Substitutions in a minibinder against a bacterial nucleotidyltransferase family protein

Target, a bacterial nucleotidyltransferase family protein: MAEPGFAPERILAVLREHGVRYVLVGGFAAVIHGSPYVTTDLDVVPERSEENLRRLSEALRAMHARVWTEREPRGIRFEHDAASLARAETWNLVTDHGRLDLAFVPAGTRGYEDLVRDARRIEVLGVEVVVASLADVVRSKEAAGREKDRLVLPVLRRLLEEGGEDRRAGGPGRTHPPMEMEIR

Starting binder: MTKREEKELKQLIAVLRGIYKKRGIPDEEDRKRMDAIFNSKNPTKEDLRILLKIYHKYYPDIDFSKFEKFLQ

Modelled complex:
Amino acid sequence: MAEPGFAPERILAVLREHGVRYVLVGGFAAVIHGSPYVTTDLDVVPERSEENLRRLSEALRAMHARVWTEREPRGIRFEHDAASLARAETWNLVTDHGRLDLAFVPAGTRGYEDLVRDARRIEVLGVEVVVASLADVVRSKEAAGREKDRLVLPVLRRLLEEGGEDRRAGGPGRTHPPMEMEIR
Amino acid sequence: MTKREEKELKQLIAVLRGIYKKRGIPDEEDRKRMDAIFNSKNPTKEDLRILLKIYHKYYPDIDFSKFEKFLQ
Repeated sequence: MAEPGFAPERILAVLREHGVRYVLVGGFAAVIHGSPYVTTDLDVVPERSEENLRRLSEALRAMHARVWTEREPRGIRFEHDAASLARAETWNLVTDHGRLDLAFVPAGTRGYEDLVRDARRIEVLGVEVVVASLADVVRSKEAAGREKDRLVLPVLRRLLEEGGEDRRAGGPGRTHPPMEMEIR
Repeated sequence: MTKREEKELKQLIAVLRGIYKKRGIPDEEDRKRMDAIFNSKNPTKEDLRILLKIYHKYYPDIDFSKFEKFLQ
């Protein structure tokens, strides 16, 4: 019944330590873009290549990832490797650091290669992450059609509109919220 | 089933497939039935019931109660 505490920076740090290629999406990505609605899980879109899924499997092992279900929130241990991870379109997991959801092709997208084009590199709680653009977060949430997104979508659309106004008014200004840090 | 339940079912079947890949099952007819389920794009709760019935025969040492919860 009790889930582990949610420490997204620890999940993100493990993903970075293992060199996992991903794009951060969903509610936490919305928070990064200014959403006031908190979230208690992390949503990522991993690159679906064999090498990346091998790295992802090792990262999941390091944080003791288990399959999460509504009726088994503590999780079910499972064997995984690159091939087995690739066989499902989504994985709902619980880790030592809280809930982690994987989706290879979120609604309204074509997956990692689609999302990474406009993604931004930013620092979140001391960890550099790759986050989907606000436009792509909105696009995916609109396509998913989930009831929980009804309150957040109007706020995100307003934020997107404000960002578009800044581009028109300010010329080649930077888009927020990134830190000015680079990753190689 | 709801969209959530469909996703959960697919995950549970994927976990069971991992057990089978590791331990095997000797009966050819049971292997054929399981392979059909594992290759299904739209598995059902009945498919999970079939898998568990087979697994109970060959893996009596494994506790499947977490999987059986899904069917309740």

All structures and binding effects reported here were predicted by computation, not measured.

Variant 1. Predicted affinity for the target after p.Gln11Arg: greatly reduced. In the starting design, Gln11 on binder helix 1 lay against target Val67, Trp91 and Asn92 and hydrogen-bonded to the backbone of Trp68 and Asn92. The arginine variant could not be placed reliably on the target. A glutamine amide can both donate and accept hydrogen bonds, and the longer, charged arginine probably could not reproduce that fit. The starting design remained the incumbent.

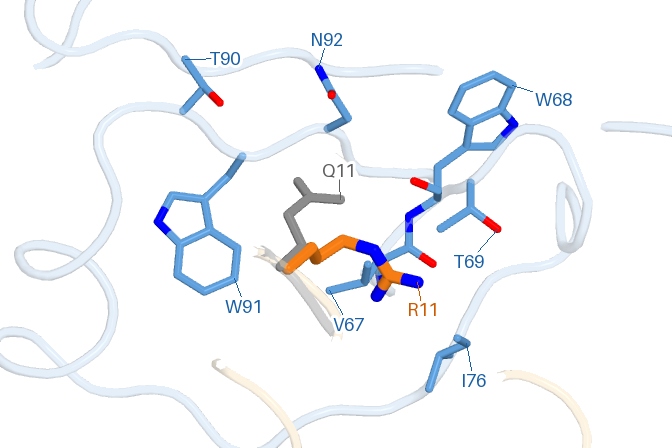
Binder p.Gln11Arg overlaid on the earlier pose near target Val67, Trp68, Trp91 and Asn92, with the old side chain gray, the new one orange and target residues blue. These views use one predicted model apiece and draw its polar contacts as dashes; a bond that most other predictions lack is treated as absent in the text.

Variant 2. With p.Glu8Arg + p.Phe38Ala, the design was predicted to be a far poorer binder than the incumbent. Binder Glu8, on helix 1, had rested against target Thr69 and hydrogen-bonded to the Glu70 backbone, while binder Phe38, on helix 2, had only grazed target Arg87. No dependable bound structure emerged, and the pair was dropped. Disruption at position 8 was a plausible cause, but removing the aromatic ring might also have unsettled the binder's own packing.

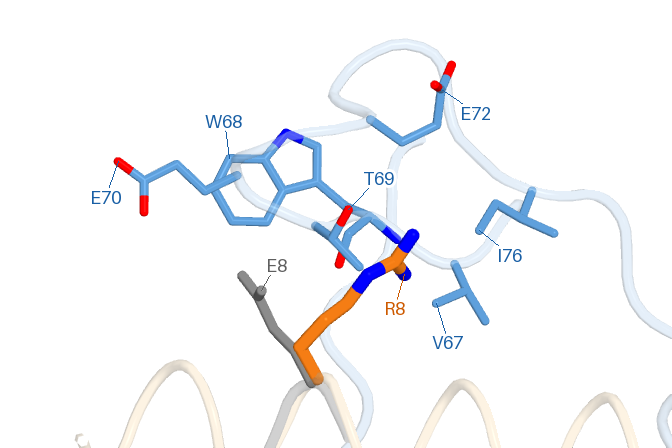
Binder p.Glu8Arg overlaid on the earlier pose, with target Trp68, Thr69, Glu70 and Glu72.

Variant 3. Relative to the incumbent, p.Arg4Gln + p.Phe67Ile made the modelled interaction stronger. On binder helix 1, position 4 exchanged a salt bridge with target Glu70 for a hydrogen bond to target Asn92. On helix 4, isoleucine kept the hydrophobic contact that phenylalanine had made with target Ile76. Binder Glu8 now sat near the like charge of target Glu70, apparently at a bearable cost. The gain could have come from the new hydrogen bond, a better fit of the smaller hydrophobe, or both. This variant became the incumbent.

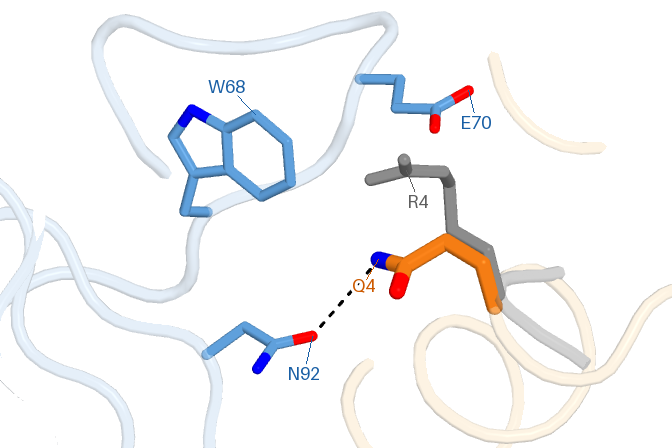
Binder p.Arg4Gln with target Trp68, Glu70 and Asn92.

Variant 4. The binder was altered by p.Lys66Gln, and its predicted grip on the target stayed about as it was. At this helix 4 position, glutamine lay against target Glu72 and Ile76 and hydrogen-bonded to the Gly75 backbone, just as lysine had. The positive charge therefore seemed to add little, despite the neighbouring glutamate. The incumbent kept Lys66.

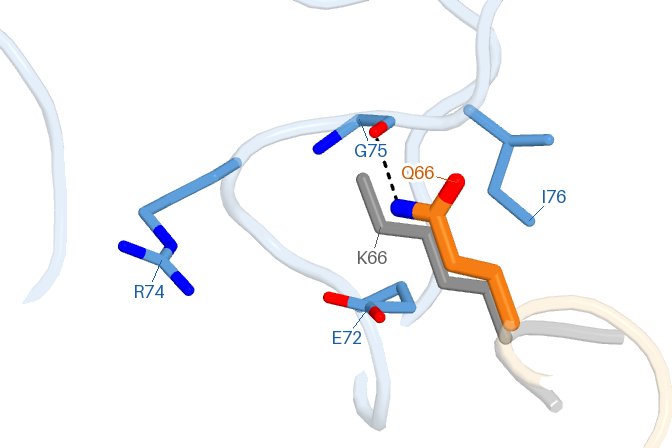
Binder p.Lys66Gln with target Glu72, Arg74, Gly75 and Ile76.

Variant 5. The computed affinity conferred by p.Lys7Arg + p.Gln11Lys trailed that of the incumbent by a wide margin. Binder Lys7 had only brushed target Thr90 and Asn92, whereas Gln11, a turn further along helix 1, had bonded to the target backbone. The variant gave no credible complex and was set aside. As in variant 1, a long cation had replaced the amide at position 11, which made that change the likelier cause, although an effect from position 7 was not excluded.

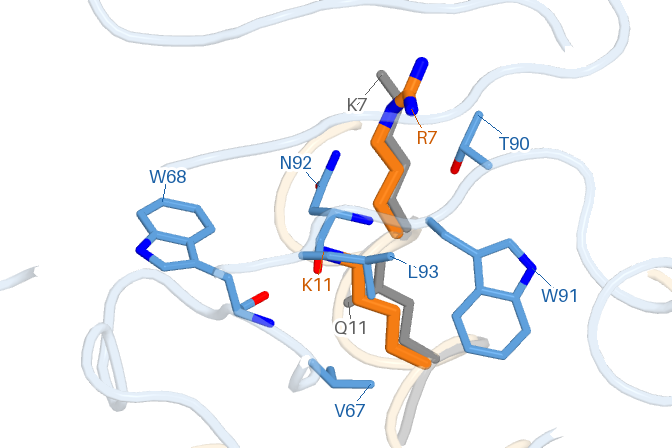
Binder p.Lys7Arg + p.Gln11Lys overlaid on the earlier pose, with target Val67, Trp68, Thr90, Trp91 and Asn92.

Variant 6. Tried p.Arg17Ala + p.Leu71Ala; binding to the target dropped, per model. Binder Arg17, on helix 1, had leaned against target Arg87 despite their like charges. Alanine removed that repulsion and still touched Arg87, but binder Val15 lost its contact with target Val67. Binder position 71, on helix 4, made no lasting target contact before or after. Trimming the large side chains may have cost more in packing than the charge relief returned. Neither substitution was kept.

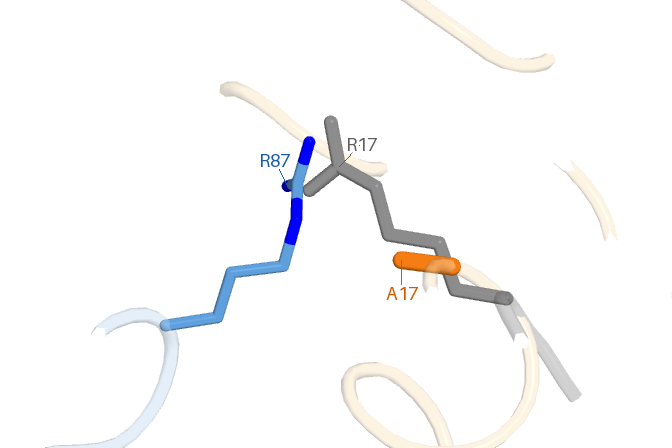
Binder p.Arg17Ala with target Arg87.

Variant 7. Predicted affinity for the target after p.Glu8Asn: reduced. Asparagine preserved the contact with target Thr69 and the hydrogen bond to the Glu70 backbone, while removing the charge conflict. Elsewhere, binder Gln4 and Leu12 settled against target Glu70 and Thr69, respectively, and the backbone of binder Phe38 bonded to target Arg87. Binder Lys66 lost its hydrogen bond to the backbone of target Gly75. These mostly favorable-looking changes did not explain the decline. Glu8 stayed.

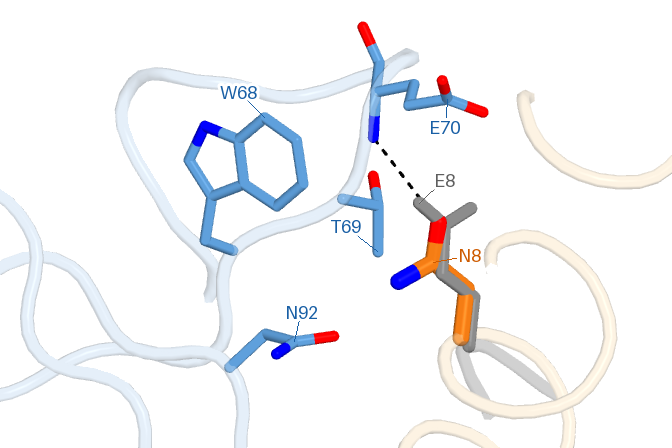
Binder p.Glu8Asn with target Trp68, Thr69, Glu70 and Asn92.

Variant 8. With p.Gln72Glu, the binder was expected to be on par with the incumbent. Its C-terminal Gln72 had made a backbone hydrogen bond to target Arg71, whereas glutamate only skimmed that residue. The opposite charges formed no salt bridge, perhaps because a chain end is mobile and well solvated. The substitution was not carried forward.

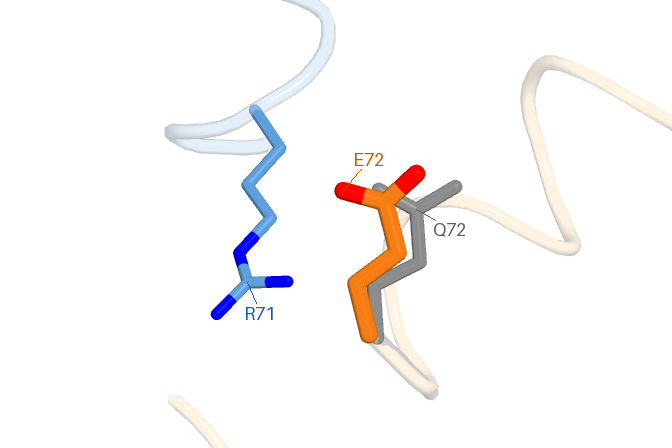
Binder p.Gln72Glu with target Arg71.

Variant 9. Relative to the incumbent, p.Phe70Glu + p.Leu71Asp made the predicted interaction much weaker. Binder Phe70 had hydrogen-bonded through its backbone to target Arg71, and binder Leu71 had had no stable partner on the target. No trustworthy binding arrangement was obtained. Since a backbone bond needs no particular side chain, the harm may have been indirect, with adjacent acids in place of hydrophobic residues disturbing the end of helix 4. The incumbent stood.

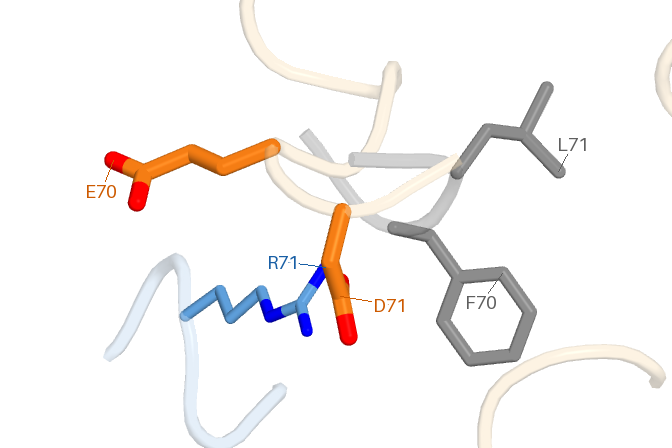
Binder p.Phe70Glu + p.Leu71Asp overlaid on the earlier pose, with target Arg71.

Variant 10. The binder was altered by p.Leu12Glu, and its modelled grip was sharply loosened. Leu12, on binder helix 1, had made only glancing contact with target Thr69 and Ile76, yet the variant had no well-defined position on the target. The leucine probably occupied a sheltered, largely nonpolar space, where a carboxylate would shed water without finding a compensating partner. Leu12 was retained.

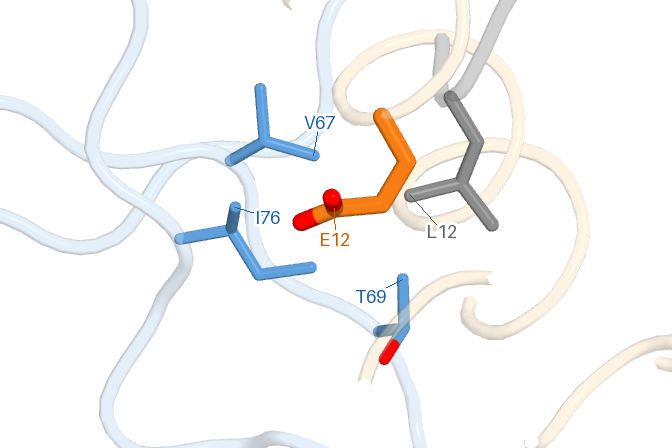
Binder p.Leu12Glu overlaid on the earlier pose, with target Val67, Thr69 and Ile76.

Variant 11. The predicted affinity conferred by p.Leu71Asp alone roughly equalled that of the incumbent. Unlike leucine, the aspartate lightly touched target Arg71. Binder Phe38 gained a backbone hydrogen bond to target Arg87, while binder Lys66 lost its bond to target Gly75. This tolerance pointed to p.Phe70Glu, alone or in combination with the aspartate, as the source of the loss in variant 9. The incumbent was unchanged.

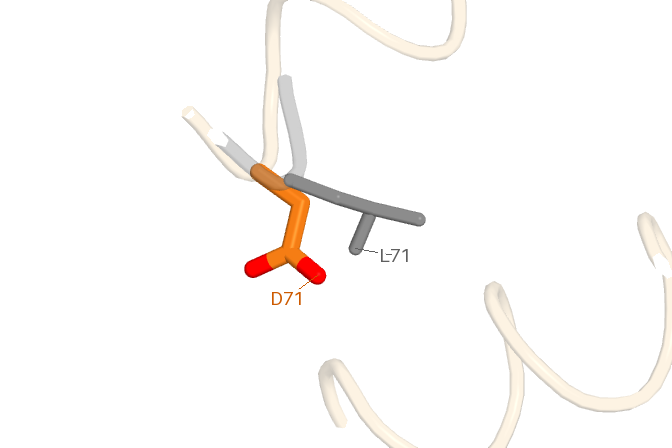
Binder p.Leu71Asp, with no target residue near enough to be drawn.

Variant 12. Tried p.Gln4Leu + p.Glu8Tyr; binding fell steeply, per model. Binder Gln4 had hydrogen-bonded to target Asn92, and binder Glu8 to the backbone of target Glu70. The new complex was too uncertain for its contacts to be read. A leucine side chain cannot form hydrogen bonds, and tyrosine may have been too bulky beside target Thr69, so either could have been responsible. Both were discarded.

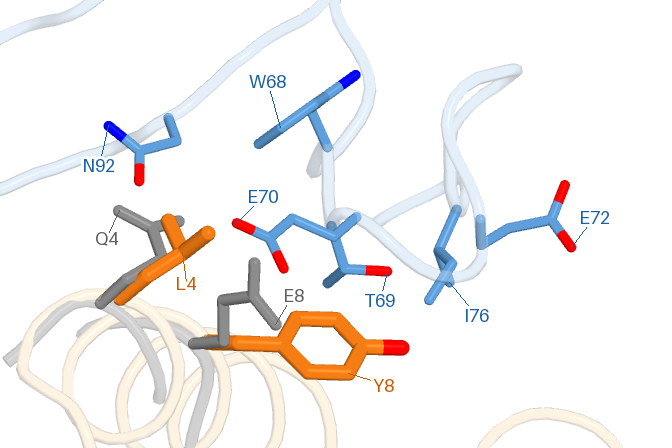
Binder p.Gln4Leu + p.Glu8Tyr overlaid on the earlier pose, with target Trp68, Thr69, Glu70 and Asn92.

Variant 13. Computed affinity for the target after p.Leu12Ser + p.Lys69Arg: greatly reduced. Binder Lys69, on helix 4, had formed a salt bridge with target Glu72, and binder Leu12 had bordered target Thr69 and Ile76. The variant found no convincing placement and was not kept. Arginine could in principle have maintained the salt bridge, so suspicion fell on the loss of the hydrophobic leucine, consistent with variant 10, though neither change was tested alone.

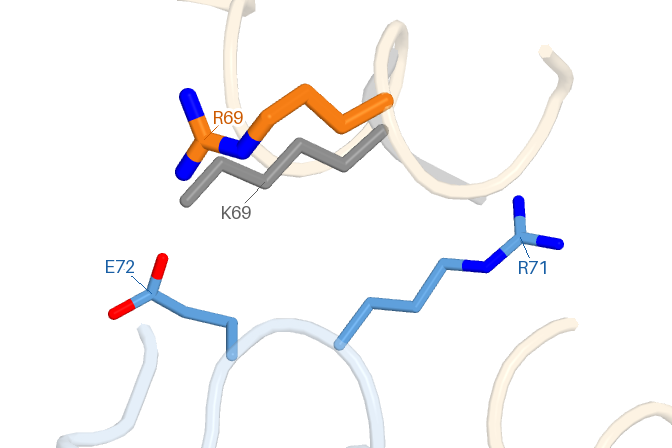
Binder p.Lys69Arg overlaid on the earlier pose, with target Arg71 and Glu72.

Variant 14. With p.Leu71Arg, the design was predicted to be a poorer binder than the incumbent. Neither side chain engaged the target persistently, so the contacts offered no explanation. Longer-range repulsion from target Arg71 would fit the tolerance of aspartate at the same binder position, but this remained conjecture. The binder kept Leu71.

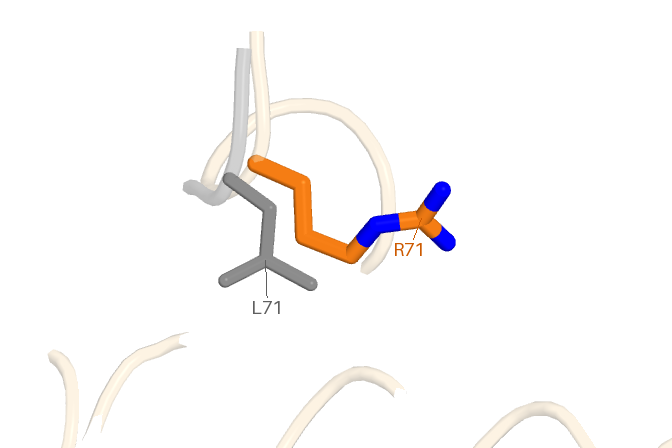
Binder p.Leu71Arg, with no target residue near enough to be drawn.

Variant 15. Relative to the incumbent, p.Arg17Trp made the predicted interaction stronger. Where arginine had placed a positive charge against target Arg87, the neutral indole spread across Ala83, Ser84 and Arg87 of a target helix. Binder Ala14 gained contact with target Arg87, binder Val15 exchanged target Val67 for Trp91, and the backbone of binder Phe38 bonded to target Arg87. Binder Gln11 stopped packing against target Asn92 but kept its hydrogen bonds. Alanine had also removed the charge, without net benefit, so the broader surface probably mattered, although variant 6 had carried a second substitution. This variant became the incumbent.

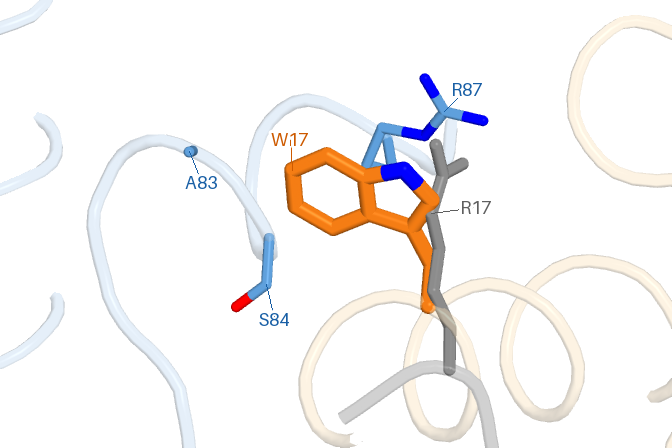
Binder p.Arg17Trp with target Ala83, Ser84 and Arg87.

The best design overall carried p.Arg4Gln + p.Arg17Trp + p.Phe67Ile. It was predicted to bind far better than the starting design, and its interface was modelled with confidence.

Final binder: MTKQEEKELKQLIAVLWGIYKKRGIPDEEDRKRMDAIFNSKNPTKEDLRILLKIYHKYYPDIDFSKIEKFLQ

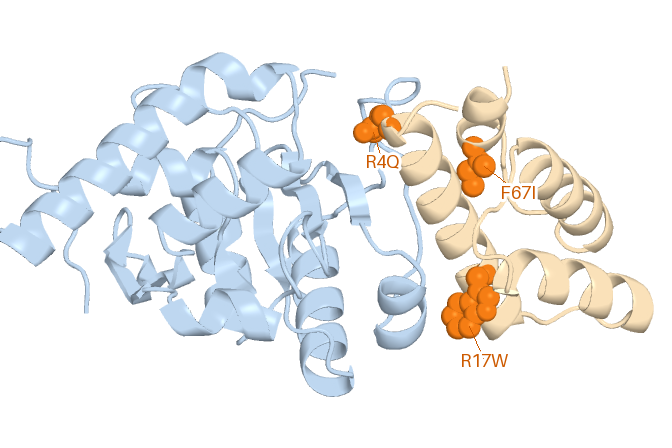
The whole final complex, with the target pale blue, the binder pale orange and the side chains that differ from the start as orange spheres.

For this target, the predictions favored a binder helix 1 that offered hydrogen bonds at one end and nonpolar surface further along. Binder Gln4 reached target Asn92, Glu8 the backbone of target Glu70, and the Gln11 amide the backbone of target Trp68 and Asn92. Beyond them came a hydrophobic Leu12, small nonpolar Ala14 and Val15 against target Trp91, a large aromatic at position 17 across target Ala83, Ser84 and Arg87, and Lys22 paired with target Glu79. On binder helix 4, they favored a hydrophobe at position 67 against target Ile76, along with keeping Phe70 and the salt bridge from Lys69 to target Glu72. Lysine and glutamine served about equally at binder position 66, as did glutamine and glutamate at 72.

The predictions argued against long cations at binder position 11, polar or charged residues at 12, arginine at 71, and acids at both 70 and 71. They also disfavored every variant that replaced Glu8, even though its charge looked poorly matched to the target.